Mutating an antibody Fv against an Aminobacter DUF982 protein

The starting design was an antibody Fv lying against the strands and loops of a DUF982 domain-containing protein from Aminobacter, held mostly by heavy-chain (HC) loops with help from the light chain (LC). All structures and binding effects here were computed, and none is an experimental result.

Target, possibly a single domain: MEFRPSIWVKEGDFAFFAIASVRDAIDFLDAWPSGKRNSFYYLAANSLQSAVAGAIEPAEARDVFEIFCRETGILVEAKMLD

Starting Fv: VH: QVQLVQSGAEVKKPGSSVKVSCKASGGIVINQAISWVRQAPGQGLEWMGWIFLIFNTVNYAQKFQGRVIITADESSNTAYMELNSLKSEDTAVYYCAKHRLDYDSSRGLLSLTEMDIWGQGTMVTVSS VL: DIVLTQTPLSLPVSLGDQASISCRSSQSLVDSNGNTYLHWYLQKPGQSPKLLIYKASNRESGVPDRFSGSGSGTDFTLKISRVEAEDLGVYFCSQSTHDSPLTFGAGTKLELK

The predicted pose of the binder on its target:
Amino acid sequence: MEFRPSIWVKEGDFAFFAIASVRDAIDFLDAWPSGKRNSFYYLAANSLQSAVAGAIEPAEARDVFEIFCRETGILVEAKMLD
Amino acid sequence: QVQLVQSGAEVKKPGSSVKVSCKASGGIVINQAISWVRQAPGQGLEWMGWIFLIFNTVNYAQKFQGRVIITADESSNTAYMELNSLKSEDTAVYYCAKHRLDYDSSRGLLSLTEMDIWGQGTMVTVSS
Amino acid sequence: DIVLTQTPLSLPVSLGDQASISCRSSQSLVDSNGNTYLHWYLQKPGQSPKLLIYKASNRESGVPDRFSGSGSGTDFTLKISRVEAEDLGVYFCSQSTHDSPLTFGAGTKLELK
Repeated sequence: MEFRPSIWVKEGDFAFFAIASVRDAIDFLDAWPSGKRNSFYYLAANSLQSAVAGAIEPAEARDVFEIFCRETGILVEAKMLD
Repeated sequence: QVQLVQSGAEVKKPGSSVKVSCKASGGIVINQAISWVRQAPGQGLEWMGWIFLIFNTVNYAQKFQGRVIITADESSNTAYMELNSLKSEDTAVYYCAKHRLDYDSSRGLLSLTEMDIWGQGTMVTVSS
Repeated sequence: DIVLTQTPLSLPVSLGDQASISCRSSQSLVDSNGNTYLHWYLQKPGQSPKLLIYKASNRESGVPDRFSGSGSGTDFTLKISRVEAEDLGVYFCSQSTHDSPLTFGAGTKLELK
């Protein structure tokens, strides 16, 4: 279940994650601090699970996950990586 | 191997600005994460910030936020650090340094780690 | 901010001595995956810093095997088994964890007695 293009997100100030698939996004959200899980978190998590179940396309889950990344301020735009 | 060559020494008055250049050779600046680090005479090292053009991202140490501007120009293969509102305590040698990039493919994690290549340093003297 | 405390600040030696430099961090520098973000630099007189040891224990290419780094968590050590004249200068530890700012120890000056 590939994301095209990958979504890049900040990991603190000195590192970046490449989120290249539904699985990668699920793994990223599973590590997200429980005290910081807001409505955008749950929308993204539910959309990713729906994509796993085949109820929606990976691209739709990607769009919801990207919104989570933007709203939490971790989204970065890669010029040359994807 | 990448080499970093910096602009020459500067003498400045308090309240003015300085812009130090850091030209990369043997590599392309857009592919580098470049930090700026300063060292006051006889003192230790102090990190000021970095730029990473692939992500179009800069990060500044809070101490310098609002006074420092770090940029890079792909066409000239050069990174820059501008420090505004200079004070006598800004007298220091200013270094650019590139980070090694560490990629953990199992996690998709790209990290800016140790600074493996340093420029030669640029002395900036702020005096009245 | 992560504070790195180096000891000693000055280390007088004779050539051929073993030297040991300590760096203590105010917070663990090991992430949940076991990666260690502690590095050592040498600044010789009149020169820029040069990378010596990265990630606590890895020698940078071209660094002689008389240099070794060890430690984990908050306590780190740089050792030189037999000090040579080219080893004189100031040694800095540095951390590059995922949070700003990147910080350095105050330095340890290795100098002749």

Numbering runs sequentially along each chain, and residues without HC or LC belong to the target. CDR-H3 made backbone hydrogen bonds to Phe14, Phe16 and Ala18. CDR-H2 covered Trp8, Phe16 and the loop around Ala78, while CDR-L3 met the turn at Asp13. Each variant was built on, and compared with, the incumbent, the best design up to then.

HC p.Leu109Lys replaced a CDR-H3 leucine resting on Glu11, Ala15 and Phe17. It came out behind in the prediction. The lysine kept only Phe17, forming no salt bridge with Glu11, and HC Leu110 lost Trp8. A flexible, charged side chain probably filled this spot less well.

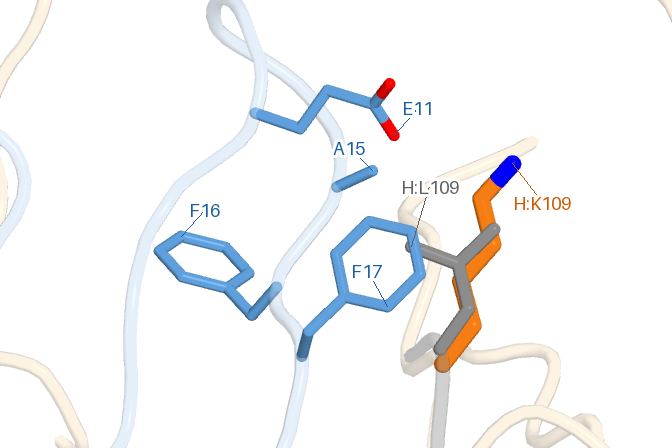
HC p.Leu109Lys near Glu11, Ala15 and Phe17, with the old side chain gray, the new one orange and target residues blue. These views use one predicted model apiece and draw its polar contacts as dashes; the description keeps to bonds found in a majority of the models.

HC p.Leu109Phe/p.Leu110Met changed that leucine and its neighbour, which touched Trp8 and bonded to the Phe16 backbone. Predicted binding was far weaker. No reliable pose emerged, leaving no contacts to interpret.

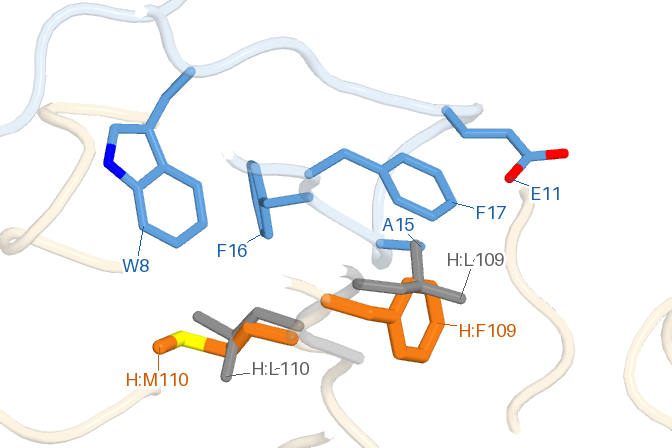
HC p.Leu109Phe/p.Leu110Met with Trp8, Glu11, Phe16 and Phe17.

HC p.Phe55Tyr/p.Leu109Phe paired the same phenylalanine substitution with a hydroxyl on the CDR-H2 ring that contacted Trp8, Phe16, Val76, Ala78 and Leu81. The variant fell far behind in the prediction. Its placement was uncertain, and neither mutation could be singled out.

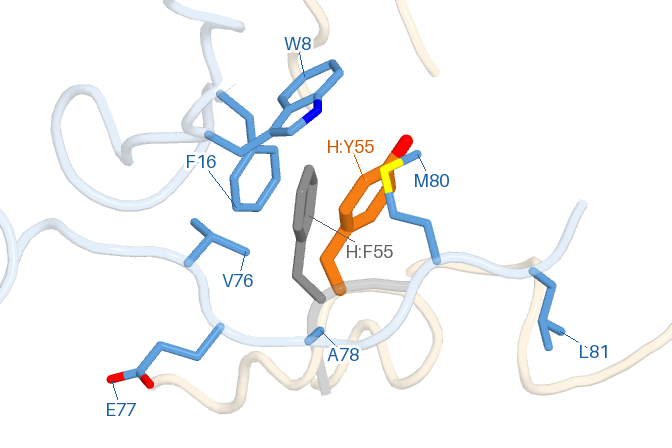
HC p.Phe55Tyr with Trp8, Phe16, Val76 and Ala78.

HC p.Leu53Asp put an acid where a CDR-H2 leucine had only grazed Lys79. The modelled interface improved. The aspartate formed a salt bridge with Lys79, which apparently outweighed LC His98 losing its Phe14 hydrogen bond and Ala15 contact. An underused hydrophobic residue beside a charge is a natural place for the opposite charge. This became the incumbent.

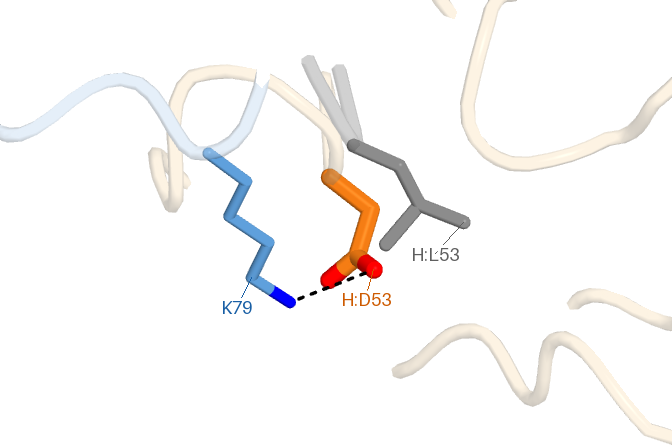
HC p.Leu53Asp beside Lys79.

HC p.Leu110Tyr/LC p.Ser100Arg enlarged both the leucine on Trp8 and a CDR-L3 serine hydrogen-bonded to Asp13. Predicted binding was much weaker. Arginine near an aspartate might sound attractive, but the complex had no dependable pose to show what happened.

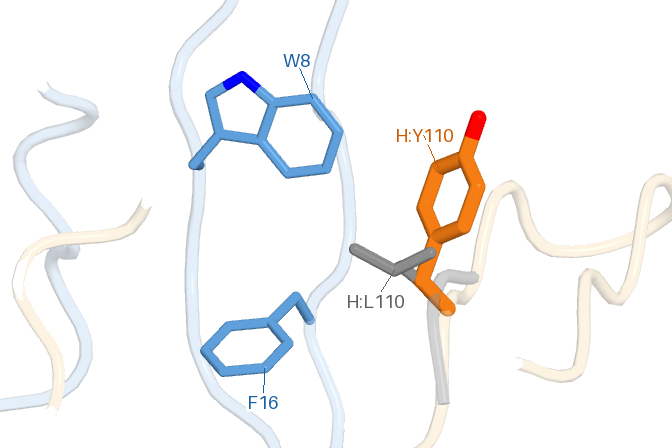
HC p.Leu110Tyr with Trp8 and Phe16.

HC p.Asn59Gly/p.Leu112Tyr removed a side chain bonded to the Asp13 backbone and enlarged a leucine lying against Phe14 and Phe16. The modelled interface deteriorated sharply. The tyrosine kept the leucine's contacts and added a bond to the Asp13 backbone, but the glycine made no lasting contact and HC Trp50 lost its own bond there. Disrupting that network may have cost more than the tyrosine supplied.

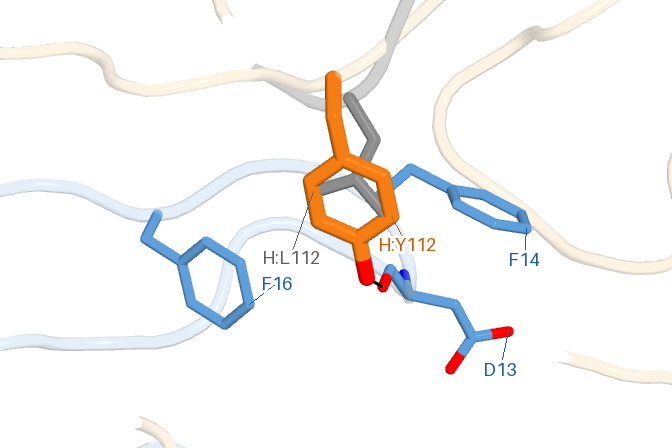
HC p.Leu112Tyr with Asp13, Phe14 and Phe16.

HC p.Leu109Met exchanged the leucine on Glu11, Ala15 and Phe17 for an unbranched residue of similar size. It came out far behind in the prediction, without a trustworthy pose. Hydrophobicity alone seemed insufficient here, so leucine's shape may have mattered.

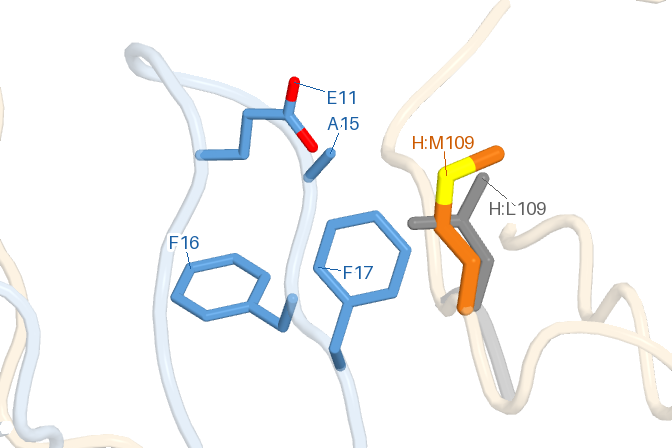
HC p.Leu109Met with Glu11, Ala15 and Phe17.

HC p.Ile54Gln/p.Phe55Ile altered an isoleucine that touched Met80 and bonded to the Lys79 backbone, along with the ring on Trp8, Phe16, Val76 and Ala78. Predicted binding weakened greatly. The glutamine kept the backbone bond and added one to Met80, but the new isoleucine missed Trp8 and Ala78, and HC Phe52 lost Phe16. The shorter side chain possibly could not span the patch.

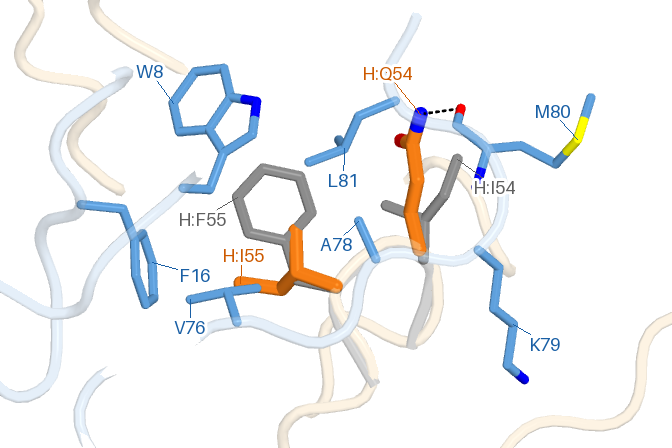
HC p.Ile54Gln/p.Phe55Ile with Trp8, Phe16, Ala78, Lys79 and Met80.

HC p.Phe55Met/LC p.Ser96Asn swapped that same ring for a flexible chain and changed a CDR-L3 serine with no stable target contact. This pair came out ahead in the prediction. Methionine retained Trp8, Phe16, Val76 and Ala78, the asparagine reached Phe14, and HC Leu110 gained Phe16, although LC Ser100 lost its bonds to Asp13. Extra packing on the two target phenylalanines may explain the gain, which belonged to the pair. Both mutations were carried forward.

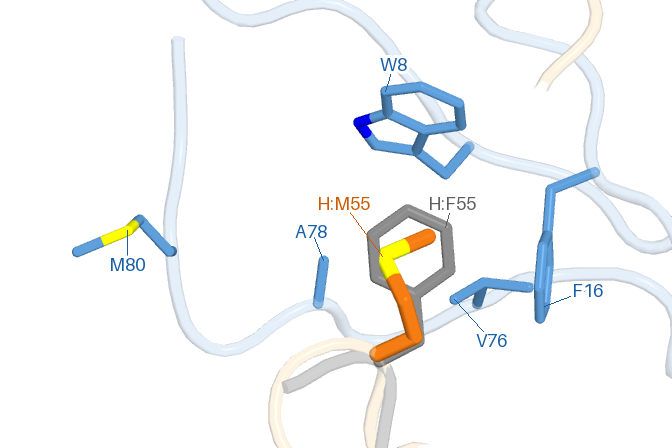
HC p.Phe55Met with Trp8, Phe16, Val76 and Ala78.

HC p.Leu110Trp put a large ring in place of the leucine now touching both Trp8 and Phe16. Predicted binding was weaker. Tryptophan kept Trp8 and the backbone bond but lost the Phe16 packing, and HC Gly108 lost its bond to Ala18. The bulk probably shifted the loop, and a new salt bridge from HC Arg107 to Glu11 did not compensate.

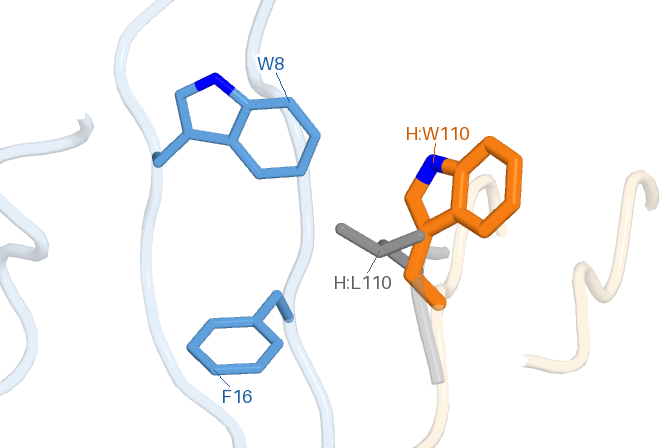
HC p.Leu110Trp with Trp8 and Phe16.

HC p.Leu110Ser/LC p.Ser100Gly shrank that leucine and a serine that by now only brushed Asp13 and Phe14. The modelled interface deteriorated badly. The glycine made a backbone hydrogen bond to Asp13, but HC Ser110 kept only its backbone bond to Phe16. Lost packing on both aromatics was the likelier cause.

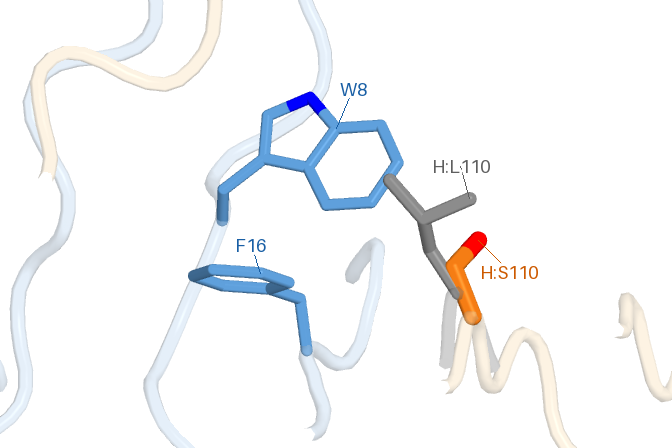
HC p.Leu110Ser with Trp8 and Phe16.

HC p.Leu112Asn/LC p.Asp99Glu made the leucine on Phe14 polar and lengthened an acid sitting near Glu11. The prediction put it behind the incumbent. The asparagine added a bond to the Phe14 backbone but stopped packing on that residue, as did LC Asn96, and the glutamate scarcely met the target. Trading hydrophobic cover for hydrogen bonds seemed unfavorable.

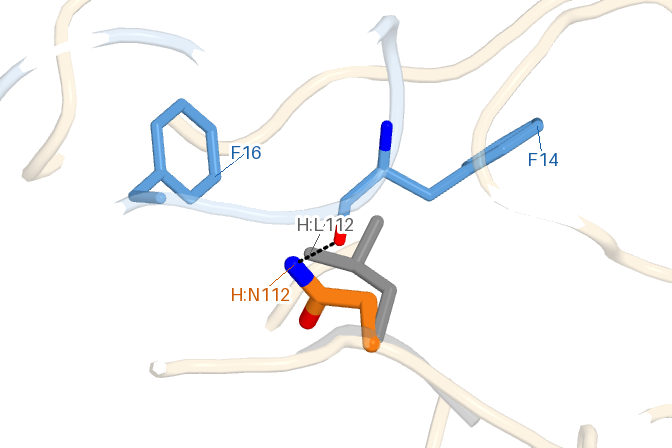
HC p.Leu112Asn with Phe14 and Phe16.

HC p.Phe52Leu/LC p.His98Gln replaced a ring on Phe16 and a histidine that touched Phe14 and Ala15 and bonded to the Asp13 backbone. Predicted binding was stronger. The leucine only skimmed Phe16 and the glutamine kept just the backbone bond, so the contacts did not explain the gain. The pair joined the incumbent.

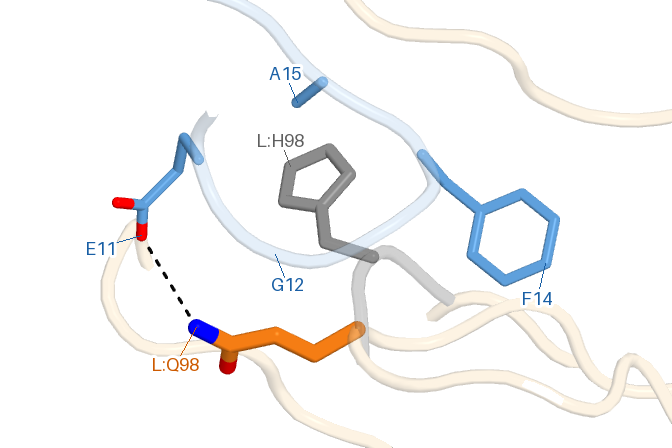
LC p.His98Gln with Glu11, Gly12, Phe14 and Ala15.

HC p.Ile54Gln/p.Met55Asn made polar both the isoleucine at Lys79 and Met80 and the methionine on the Trp8 patch. It landed far behind in the prediction. The glutamine had no persistent contact, the asparagine only bonded to the Glu77 backbone, and the HC Asp53 salt bridge disappeared. CDR-H2 seemed to have shifted without its hydrophobic anchors.

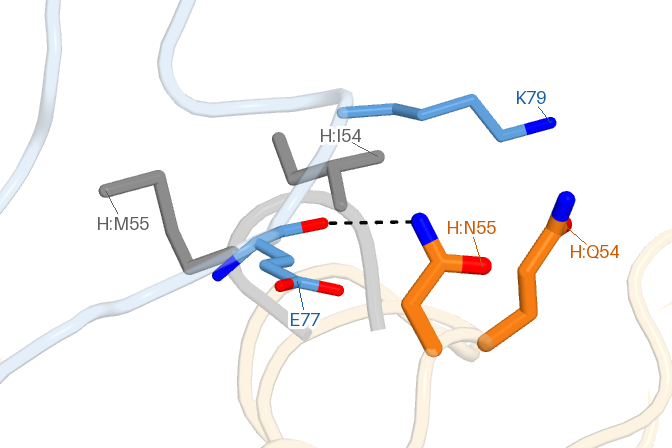
HC p.Ile54Gln/p.Met55Asn with Glu77 and Lys79, the old binder laid onto the new pose.

HC p.Leu110Ala trimmed the leucine on Trp8 and Phe16 to a methyl group. Predicted binding became far weaker. The backbone bond survived while both packing contacts vanished. As a lone mutation, this was good evidence that the side chain itself mattered.

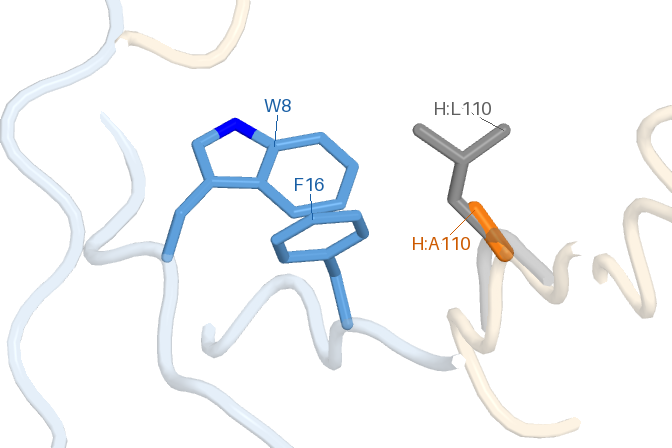
HC p.Leu110Ala with Trp8 and Phe16.

LC p.Gln98Asp/p.Leu102Asn changed the glutamine bonded to the Asp13 backbone and a leucine on Phe14. The modelled interface deteriorated. The asparagine still touched Phe14, but the aspartate lost the backbone bond, and HC Leu109 lost Glu11. Another acid near Glu11 and Asp13 may have been repelled.

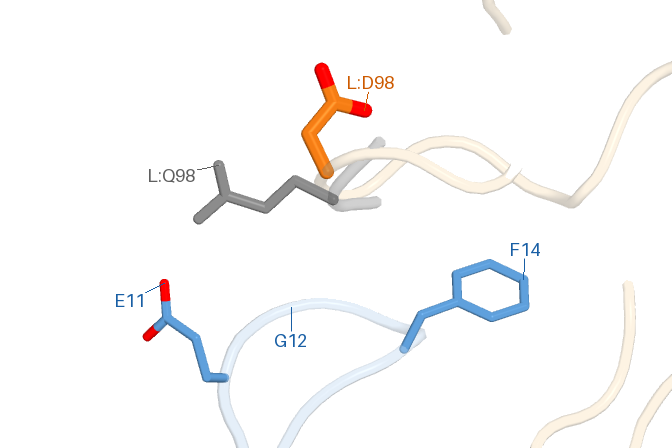
LC p.Gln98Asp with Glu11, Gly12 and Phe14.

HC p.Leu110Trp/LC p.Asp99Ile enlarged the leucine on Trp8 and Phe16 and removed a negative charge near Asp13. It came out far behind in the prediction. The isoleucine hardly engaged, LC Asn96 lost Phe14, and the Phe16 packing and Ala18 bond went as they had with tryptophan alone. Any relief of repulsion was apparently outweighed.

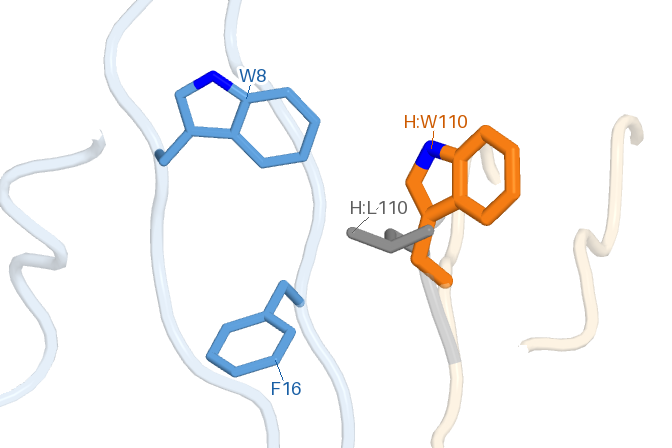
HC p.Leu110Trp with Trp8 and Phe16.

HC p.Ile54Val/p.Leu109Phe shortened the isoleucine on Met80 and enlarged the leucine then touching Glu11 and Phe17. Predicted binding was weaker. Valine preserved the isoleucine's contacts and phenylalanine added Ala15, so the ring could be accommodated here, and the contacts gave no clear reason for the decline.

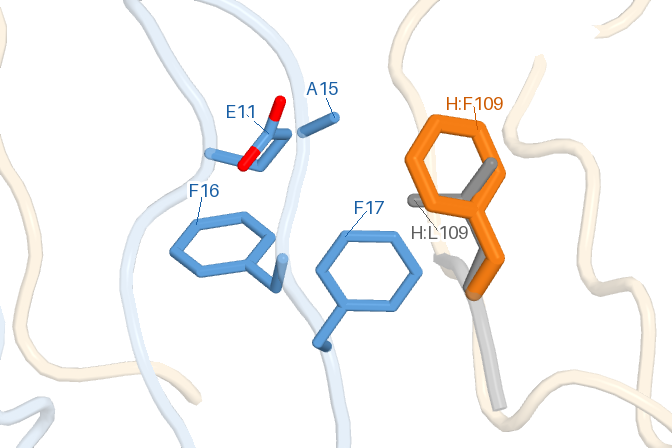
HC p.Leu109Phe with Glu11, Ala15 and Phe17.

The best design overall carried HC p.Phe52Leu/p.Leu53Asp/p.Phe55Met and LC p.Ser96Asn/p.His98Gln. It came out far ahead of the start in the prediction, with a confidently modelled interface in which LC Ser100 again bonded to Asp13.

Final Fv: VH: QVQLVQSGAEVKKPGSSVKVSCKASGGIVINQAISWVRQAPGQGLEWMGWILDIMNTVNYAQKFQGRVIITADESSNTAYMELNSLKSEDTAVYYCAKHRLDYDSSRGLLSLTEMDIWGQGTMVTVSS VL: DIVLTQTPLSLPVSLGDQASISCRSSQSLVDSNGNTYLHWYLQKPGQSPKLLIYKASNRESGVPDRFSGSGSGTDFTLKISRVEAEDLGVYFCSQNTQDSPLTFGAGTKLELK

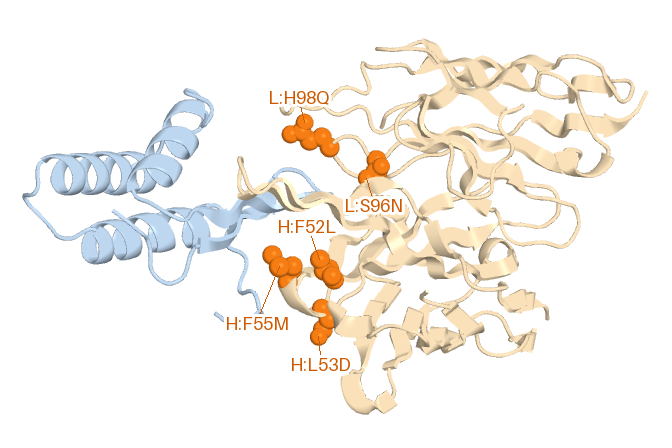
The final complex, with the target pale blue, the binder pale orange and side chains differing from the start as orange spheres.

For this target, the predictions favored hydrophobic cover over Trp8, Phe14, Phe16 and Phe17, supported by backbone pairing along the strand and at Lys79. That meant leucine at HC 109, 110 and 112, isoleucine at HC 54, and a nonpolar residue with enough reach, such as methionine, at HC 55. Phe14 was also enclosed by HC Trp47, HC Trp50, LC Asn96 and LC Leu102. Polar contacts suited the edges, with an acid at HC 53 facing Lys79 and neutral hydrogen-bonding groups, including HC Trp50 and HC Asn59, around Asp13. Leucine at HC 52 and glutamine at LC 98 were favored together, for unclear reasons.

The predictions disfavored shrinking or enlarging HC Leu110 and replacing HC Leu109 even conservatively. With less certainty, because those mutations came in pairs, they also argued against polar residues at HC 54, 55 and 112 and against an added acid near Glu11 and Asp13.